The starting design was a nanobody of 119 residues, modelled against VirS, an HTH-type transcriptional regulator from Gammaproteobacteria.

Target sequence: MTHKARQVLCRLLPQGEPKREAVAQTLHLSQRTLQRRLQEEGTSFQALLDDTRRELAEQYLAQPSMTLLEIAYLLGFADPSNFFRAFRRWFDATPGEYRARLQQMSTVSDARTPECTTQTR

Starting nanobody: QVQLQESGGGLVQAGGSLRLSCAASGSISSFPALGWYRQAPGKEREFVAAINLEGIALYRDSVKGRFTISRDNAKNTVYLQMNSLKPEDTAVYYCAAEEERGYIPTVYWGQGTQVTVSS

Predicted starting complex, target first:
């Protein structure tokens, strides 16, 4: 369930913060069933949304031409300030500090379009 | 601090066009991103478009192909050309500027300009 819900979140994020209802409807589940399945797998909808946003933020920040306004939009943040607060919580750094750190790690892979990574098989 | 002032809003019929302008009180040539947001009554503010230093733009899907963002660094102005306007484009439009100068990124906001599209 968690991996399927993550894939749906990745598709919906650029259209604004995904609602639990929209994700559940896409998976052909009630909101209650979705919440129960995620809980059984040791997560929640909010935790999964937060983790998905964090992973995508890392990928977008590796692209030097991506602006913070654009990244906030692609992660479904209505207000860029909410993105800045979430980023600080995730990485204990500003986006600019983190991006500078990535540049010092040499040429990170030349990712052209970040893809939503769905992992674990 | 940079101050932003939008202009060019107004009432227009569906299918019509408007050009919004955003004048900055200082140089915009160093801002990594300039953008437009909008907020309709009873809704959250939403992203419309942004443009980077290289002139590459990103648009929300619902306005792509109809709206064009541009920046004129010599005039310290950012524009939003809005074509094929629809009633759902009715909102207060806000100019935004991202600054990464210093330790914490900052977004400066304008006061907003009303756009009303009648059917």

The nanobody's CDR3 lay against a largely hydrophobic patch, where its Glu98, Glu100, Pro105 and Val107 together covered target Leu68, Leu69, Pro80, Phe84, Thr94 and Pro95. Ala33 of CDR1 met target Thr67 and Leu69, and Leu58 of CDR2 rested on the helix bearing target Tyr73. The framework also took part, with Phe47 and Arg60 on that tyrosine, and Tyr37 and Trp109 on target Pro80.

Mutations always refer to the binder, and numbering runs sequentially along each chain, without an antibody scheme. The structures were all computed, so every effect on binding is a prediction, not a measurement.

## Aspartate at 52

The first candidate, N52D, ranked far lower than its parent, the starting design. Asn52 in CDR2 had only grazed target Ser65 and Thr67, and the mutant could not be placed reliably. Aspartate nearly matches asparagine in shape, which pointed to the new charge or the lost hydrogen-bond donor.

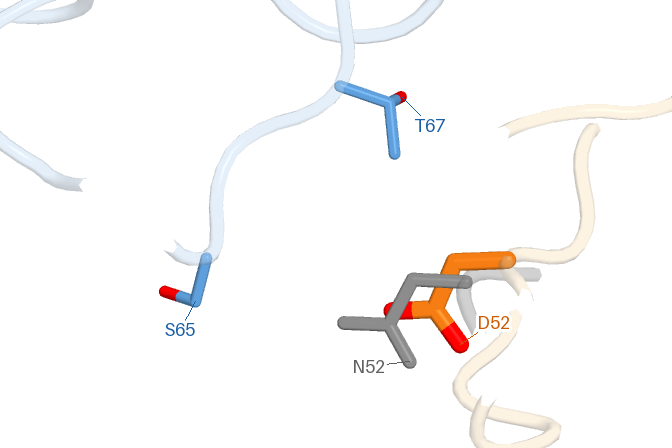
N52D is shown near target Ser65 and Thr67, with the old side chain gray, the new one orange and target residues blue. In every panel, a dashed line is a polar contact in that particular model; the text counts only contacts that most of the models share.

## Valine at 33

A33V also ranked far lower. Alanine's methyl group had nestled against target Thr67 and Leu69. No dependable pose emerged for valine, whose two extra carbons probably lacked room.

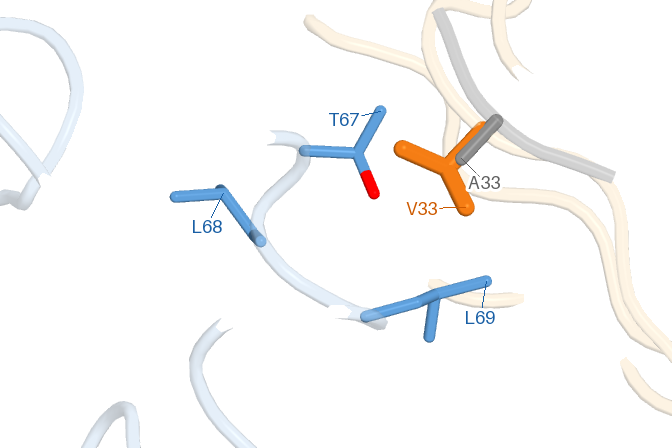
A33V is laid onto the parent's pose beside target Thr67, Leu68 and Leu69.

## Tyrosine at 32, valine at 100

With P32Y+E100V, the design ranked lower. Pro32 in CDR1 had brushed target Thr67, while Glu100 had leaned on target Leu68. The new arrangement was uncertain, and neither mutation could be blamed alone.

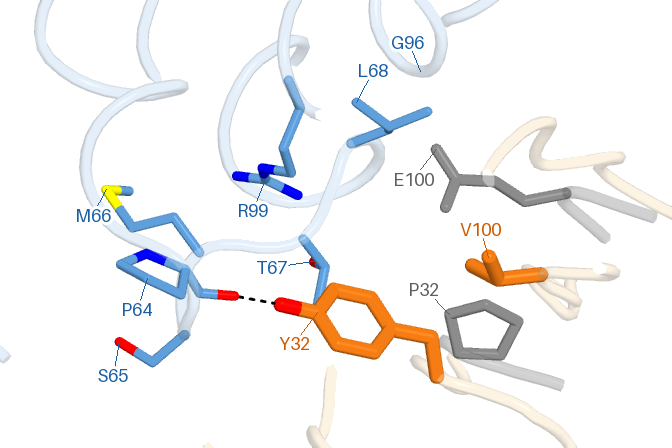
P32Y+E100V appears with target residues including Thr67, Leu68 and Arg99.

## Valine at 105

P105V ranked lower than the parent. Proline had fitted among target Leu68, Phe84, Thr94 and Pro95, whereas valine gave no trustworthy placement. Both are small and nonpolar, so proline's ring shape or its restraint of the loop may have mattered.

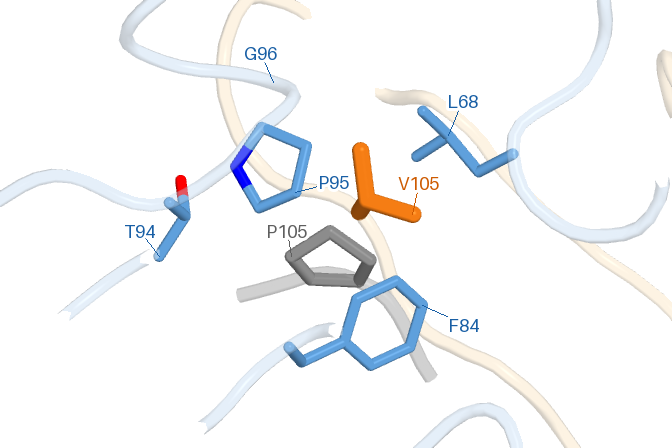
P105V is seen among target Leu68, Phe84, Thr94 and Pro95.

## Arginine at 98

E98R landed far lower in the ranking. Glu98 had rested against target Leu68 and Leu69 and hydrogen-bonded to their backbone. Arginine, longer and positive, cannot accept such bonds, a plausible reason why no convincing complex emerged.

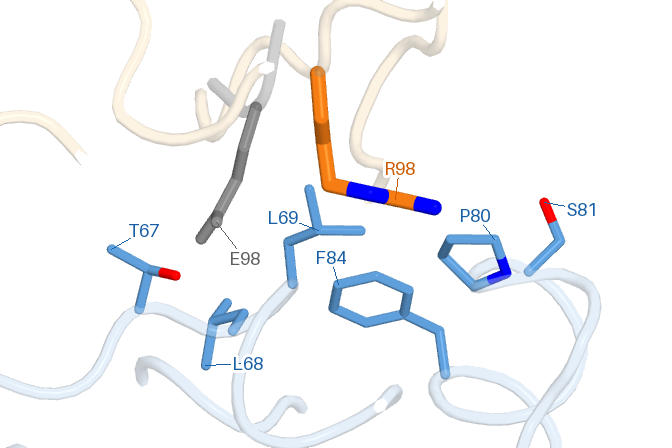
E98R is drawn with target Leu68, Leu69, Pro80 and Phe84.

## Phenylalanine at 105, tryptophan at 107

The pair P105F+V107W ranked lower. Both original residues had touched target Phe84, with Val107 also meeting target Leu69 and Pro80. Two aromatic side chains may have overfilled this patch, though the model was too uncertain to show it.

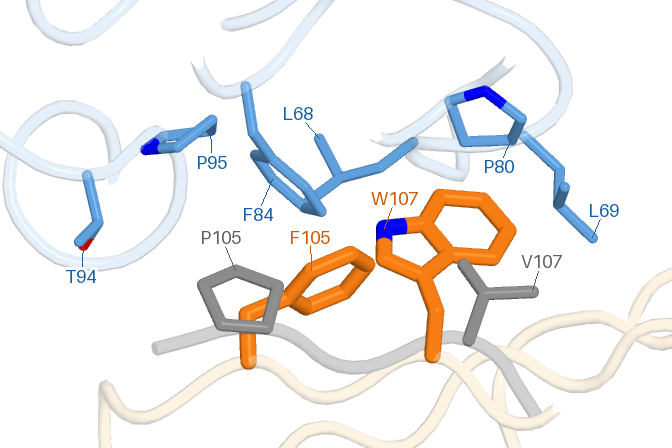
P105F+V107W is shown against target Leu68, Leu69, Pro80 and Phe84.

## Serine at 105, tryptophan at 107

P105S+V107W ranked far lower than the parent. It replaced the same two residues around target Phe84 and again left the pose unresolved. Only position 105 differed from the previous candidate, suggesting that, alongside Trp107, small polar serine served worse than a hydrophobic ring.

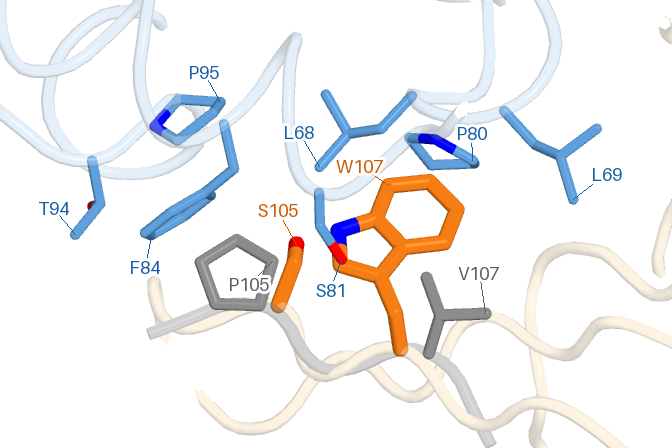
P105S+V107W appears beside target Leu69, Pro80, Phe84 and Pro95.

## Threonine at 105

A lower rank followed P105T. Proline's contacts around target Phe84 and Pro95 gave way to an uncertain placement. Like valine, threonine branches close to the backbone, and it presumably could not mimic the compact ring.

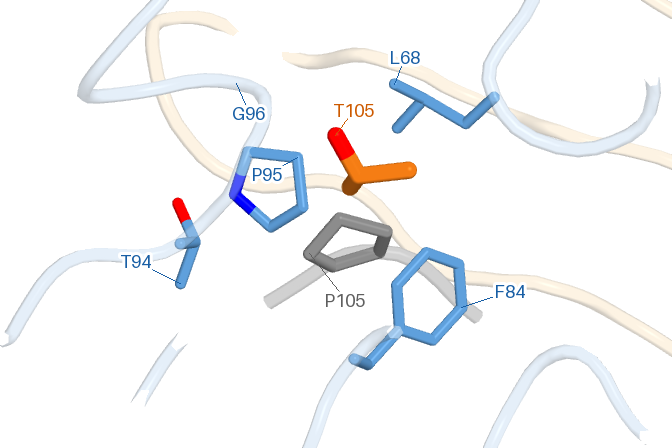
P105T is pictured with target Leu68, Phe84, Thr94 and Pro95.

## Aspartate at 98, asparagine at 104

E98D+I104N ranked higher and became the parent. The shorter Asp98 still touched target Leu69 but gave up Leu68 and the backbone hydrogen bonds, and binder Pro105 also lost Leu68. Ile104 had skimmed target Arg88 and Thr94, while Asn104 skimmed only Arg88. These losses did not explain the gain, and neither mutation was tested alone.

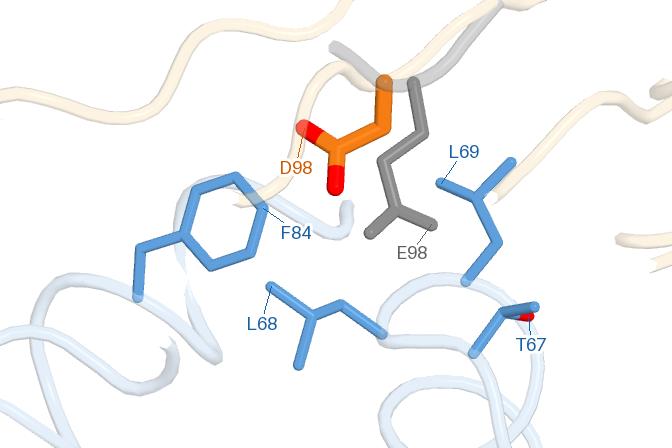
E98D is shown with target Thr67, Leu68, Leu69 and Phe84.

## Phenylalanine at 100

Against this new parent, E100F ranked far lower. Glu100 had contacted target Thr67 and Leu68, hydrogen-bonded to the Leu68 backbone and formed a salt bridge with target Arg99. Phenylalanine, incapable of either polar interaction, found no lasting contact. The binder shifted, and its Asp98 came away from target Leu69.

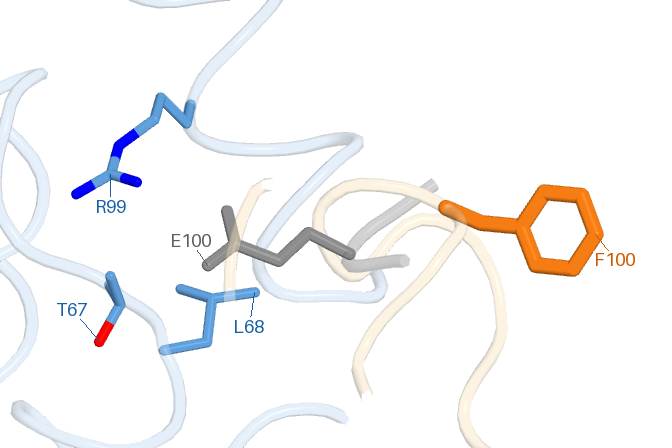
E100F is seen near target Thr67, Leu68 and Arg99.

## Alanine at 58

L58A ranked higher and was carried forward. Leucine had spanned target Glu70, Tyr73 and Leu74, with a backbone hydrogen bond to Glu70, and alanine kept only the packing against Glu70. However, binder Phe47 now reached target Leu69 and Glu70, and binder Ala50 reached Leu69. Trimming one side chain apparently let its neighbours settle closer.

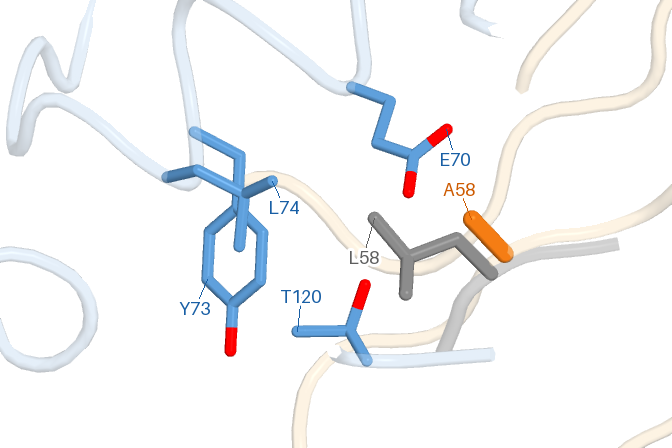
L58A is drawn beside target Glu70, Tyr73 and Leu74.

## Aspartate at 104

N104D ranked about level with the parent, so Asn104 stayed. Neither side chain held a steady contact with the target, which probably explained why the added charge mattered little.

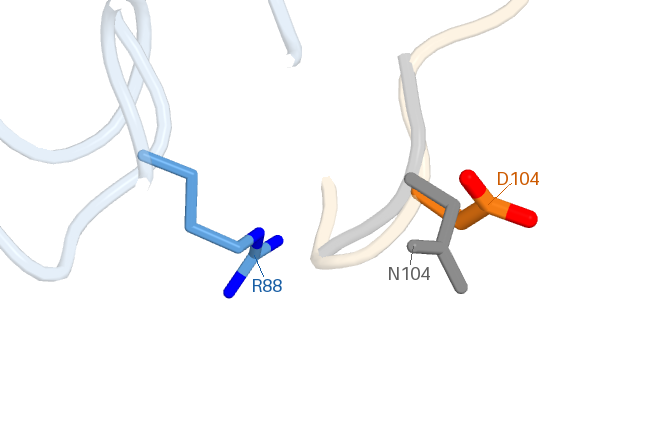
N104D appears with target Arg88.

## Lysine at 58

A58K came out lower. Lysine added target Tyr73 to alanine's contact with Glu70, but formed no salt bridge with that glutamate. Binder Glu100 gained contacts with target Pro95 and Gly96 while losing its bridge to Arg99, and binder Asp61 lost a backbone hydrogen bond to target Tyr73. The extra length may have disturbed the seating.

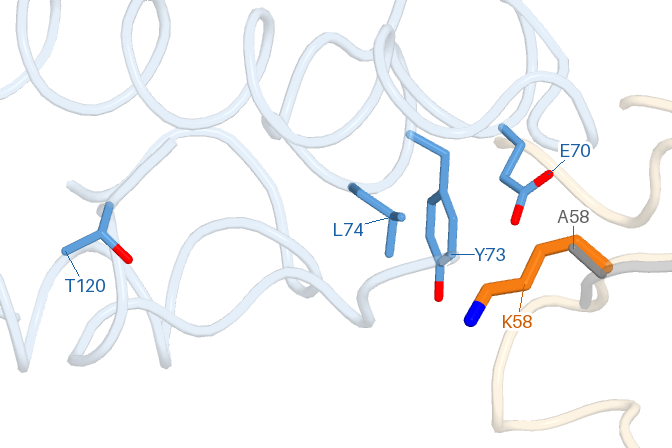
A58K is shown alongside target Glu70, Tyr73 and Leu74.

## Glycine at 50

A50G sent the design far lower in the ranking. Ala50 in CDR2 had pressed on target Leu69, whereas glycine merely grazed target Thr67. Binder Tyr37 picked up Leu69, but that apparently could not offset the missing methyl group or a looser backbone.

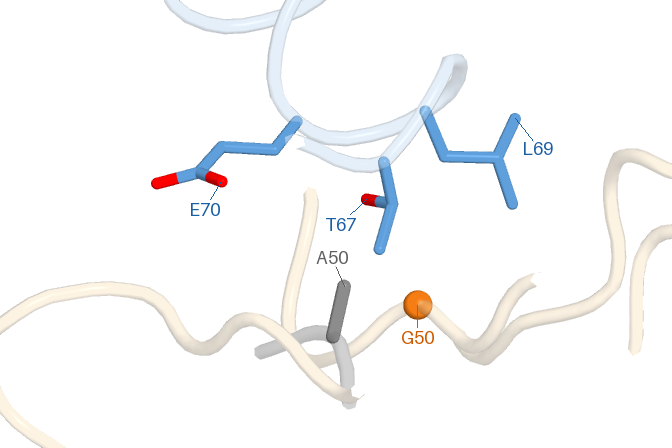
A50G is pictured near target Thr67, Leu69 and Glu70.

## Aspartate at 51, tryptophan at 52

Together, I51D+N52W ranked far lower. In this parent, Ile51 lightly touched target Thr67, and Asn52 hydrogen-bonded to the backbone of target Ser65. The candidate had no reliable pose. Tryptophan might have broken that bond, or aspartate might have put charge at a position that usually faces the nanobody's core.

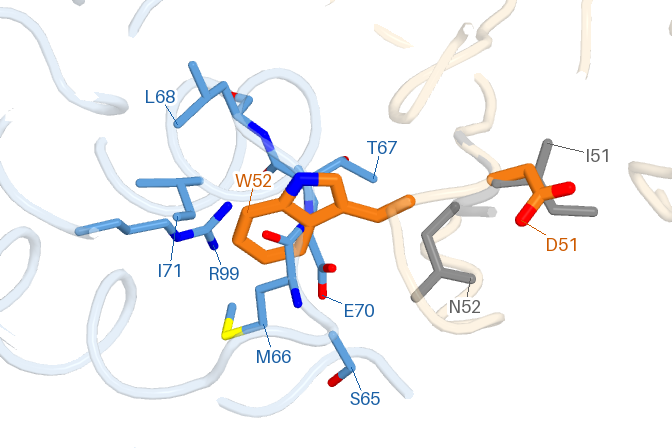
I51D+N52W is overlaid on the parent's pose near target Ser65, Met66 and Thr67.

## Glutamate at 98

D98E, restoring the original residue, ranked higher and became the parent. The longer side chain touched target Leu68 as well as Leu69, though the starting backbone hydrogen bonds did not return. Binder Pro105 regained target Leu68 and released Thr94. Binder Glu100 traded target Leu68 and Arg99 for hydrogen bonds to Thr94 and the Gly96 backbone.

This hinted that I104N had driven the earlier paired gain, but L58A had since changed the background, so the question remained open.

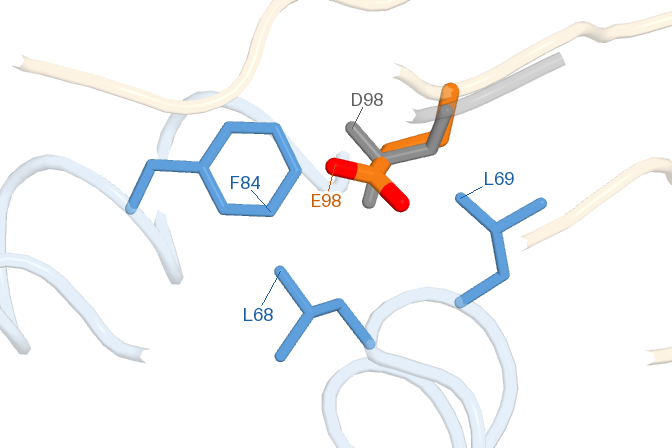
D98E is seen with target Leu68, Leu69 and Phe84.

## Lysine at 58, with Glu98

Repeated on this parent, A58K again ranked lower. Lysine reached beyond target Glu70 to Tyr73 and Leu74, much as leucine had. Meanwhile, binder Glu100 lost its hydrogen bond to target Gly96, and binder Pro105 left target Pro95. Extra contact at 58 seemed once more to cost contacts elsewhere.

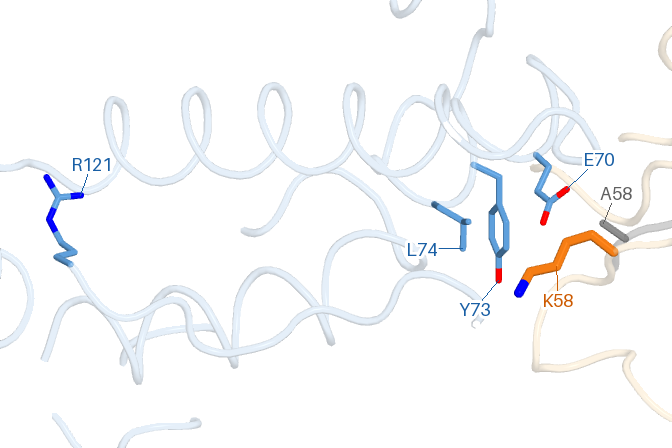
A58K is drawn with target Glu70, Tyr73, Leu74 and Arg121.

## The best design and what the predictions favored

The best design overall was the D98E candidate, which differed from the start only by L58A+I104N. It ranked far higher than the start, and its interface was predicted with confidence.

Final sequence: QVQLQESGGGLVQAGGSLRLSCAASGSISSFPALGWYRQAPGKEREFVAAINLEGIAAYRDSVKGRFTISRDNAKNTVYLQMNSLKPEDTAVYYCAAEEERGYNPTVYWGQGTQVTVSS

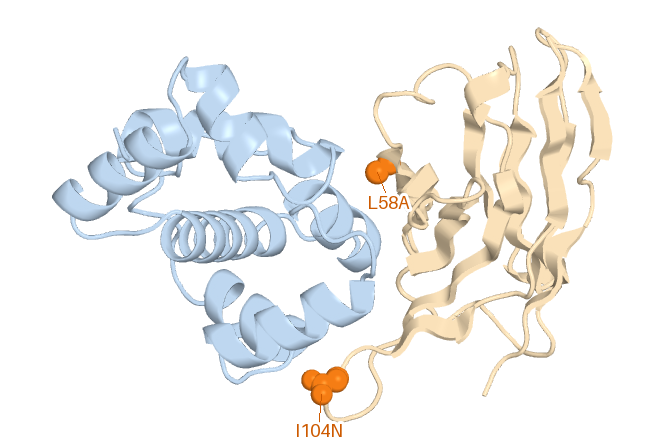
The whole final complex shows the target in pale blue, the binder in pale orange and the side chains that differ from the start as orange spheres.

The predictions favored a close fit over target Leu68, Leu69, Pro80 and Phe84. In the binder's CDR3, that meant glutamate at 98, proline at 105 and a side chain capable of polar bonds, such as glutamate, at 100. Valine remained at 107, although tryptophan was tried there only in pairs. Position 104, at the fringe, accepted asparagine or aspartate.

Along target Ser65 to Tyr73, the models preferred alanine at binder positions 33, 50 and 58, with a neutral, hydrogen-bonding asparagine at 52. The framework's contacts with target Tyr73 and Pro80 completed the interface, though those binder residues were never varied.

For stronger predicted binding, the changes to avoid were added bulk at 33 or 58, glycine at 50, an acid at 52, arginine at 98, phenylalanine at 100 and replacement of the proline at 105.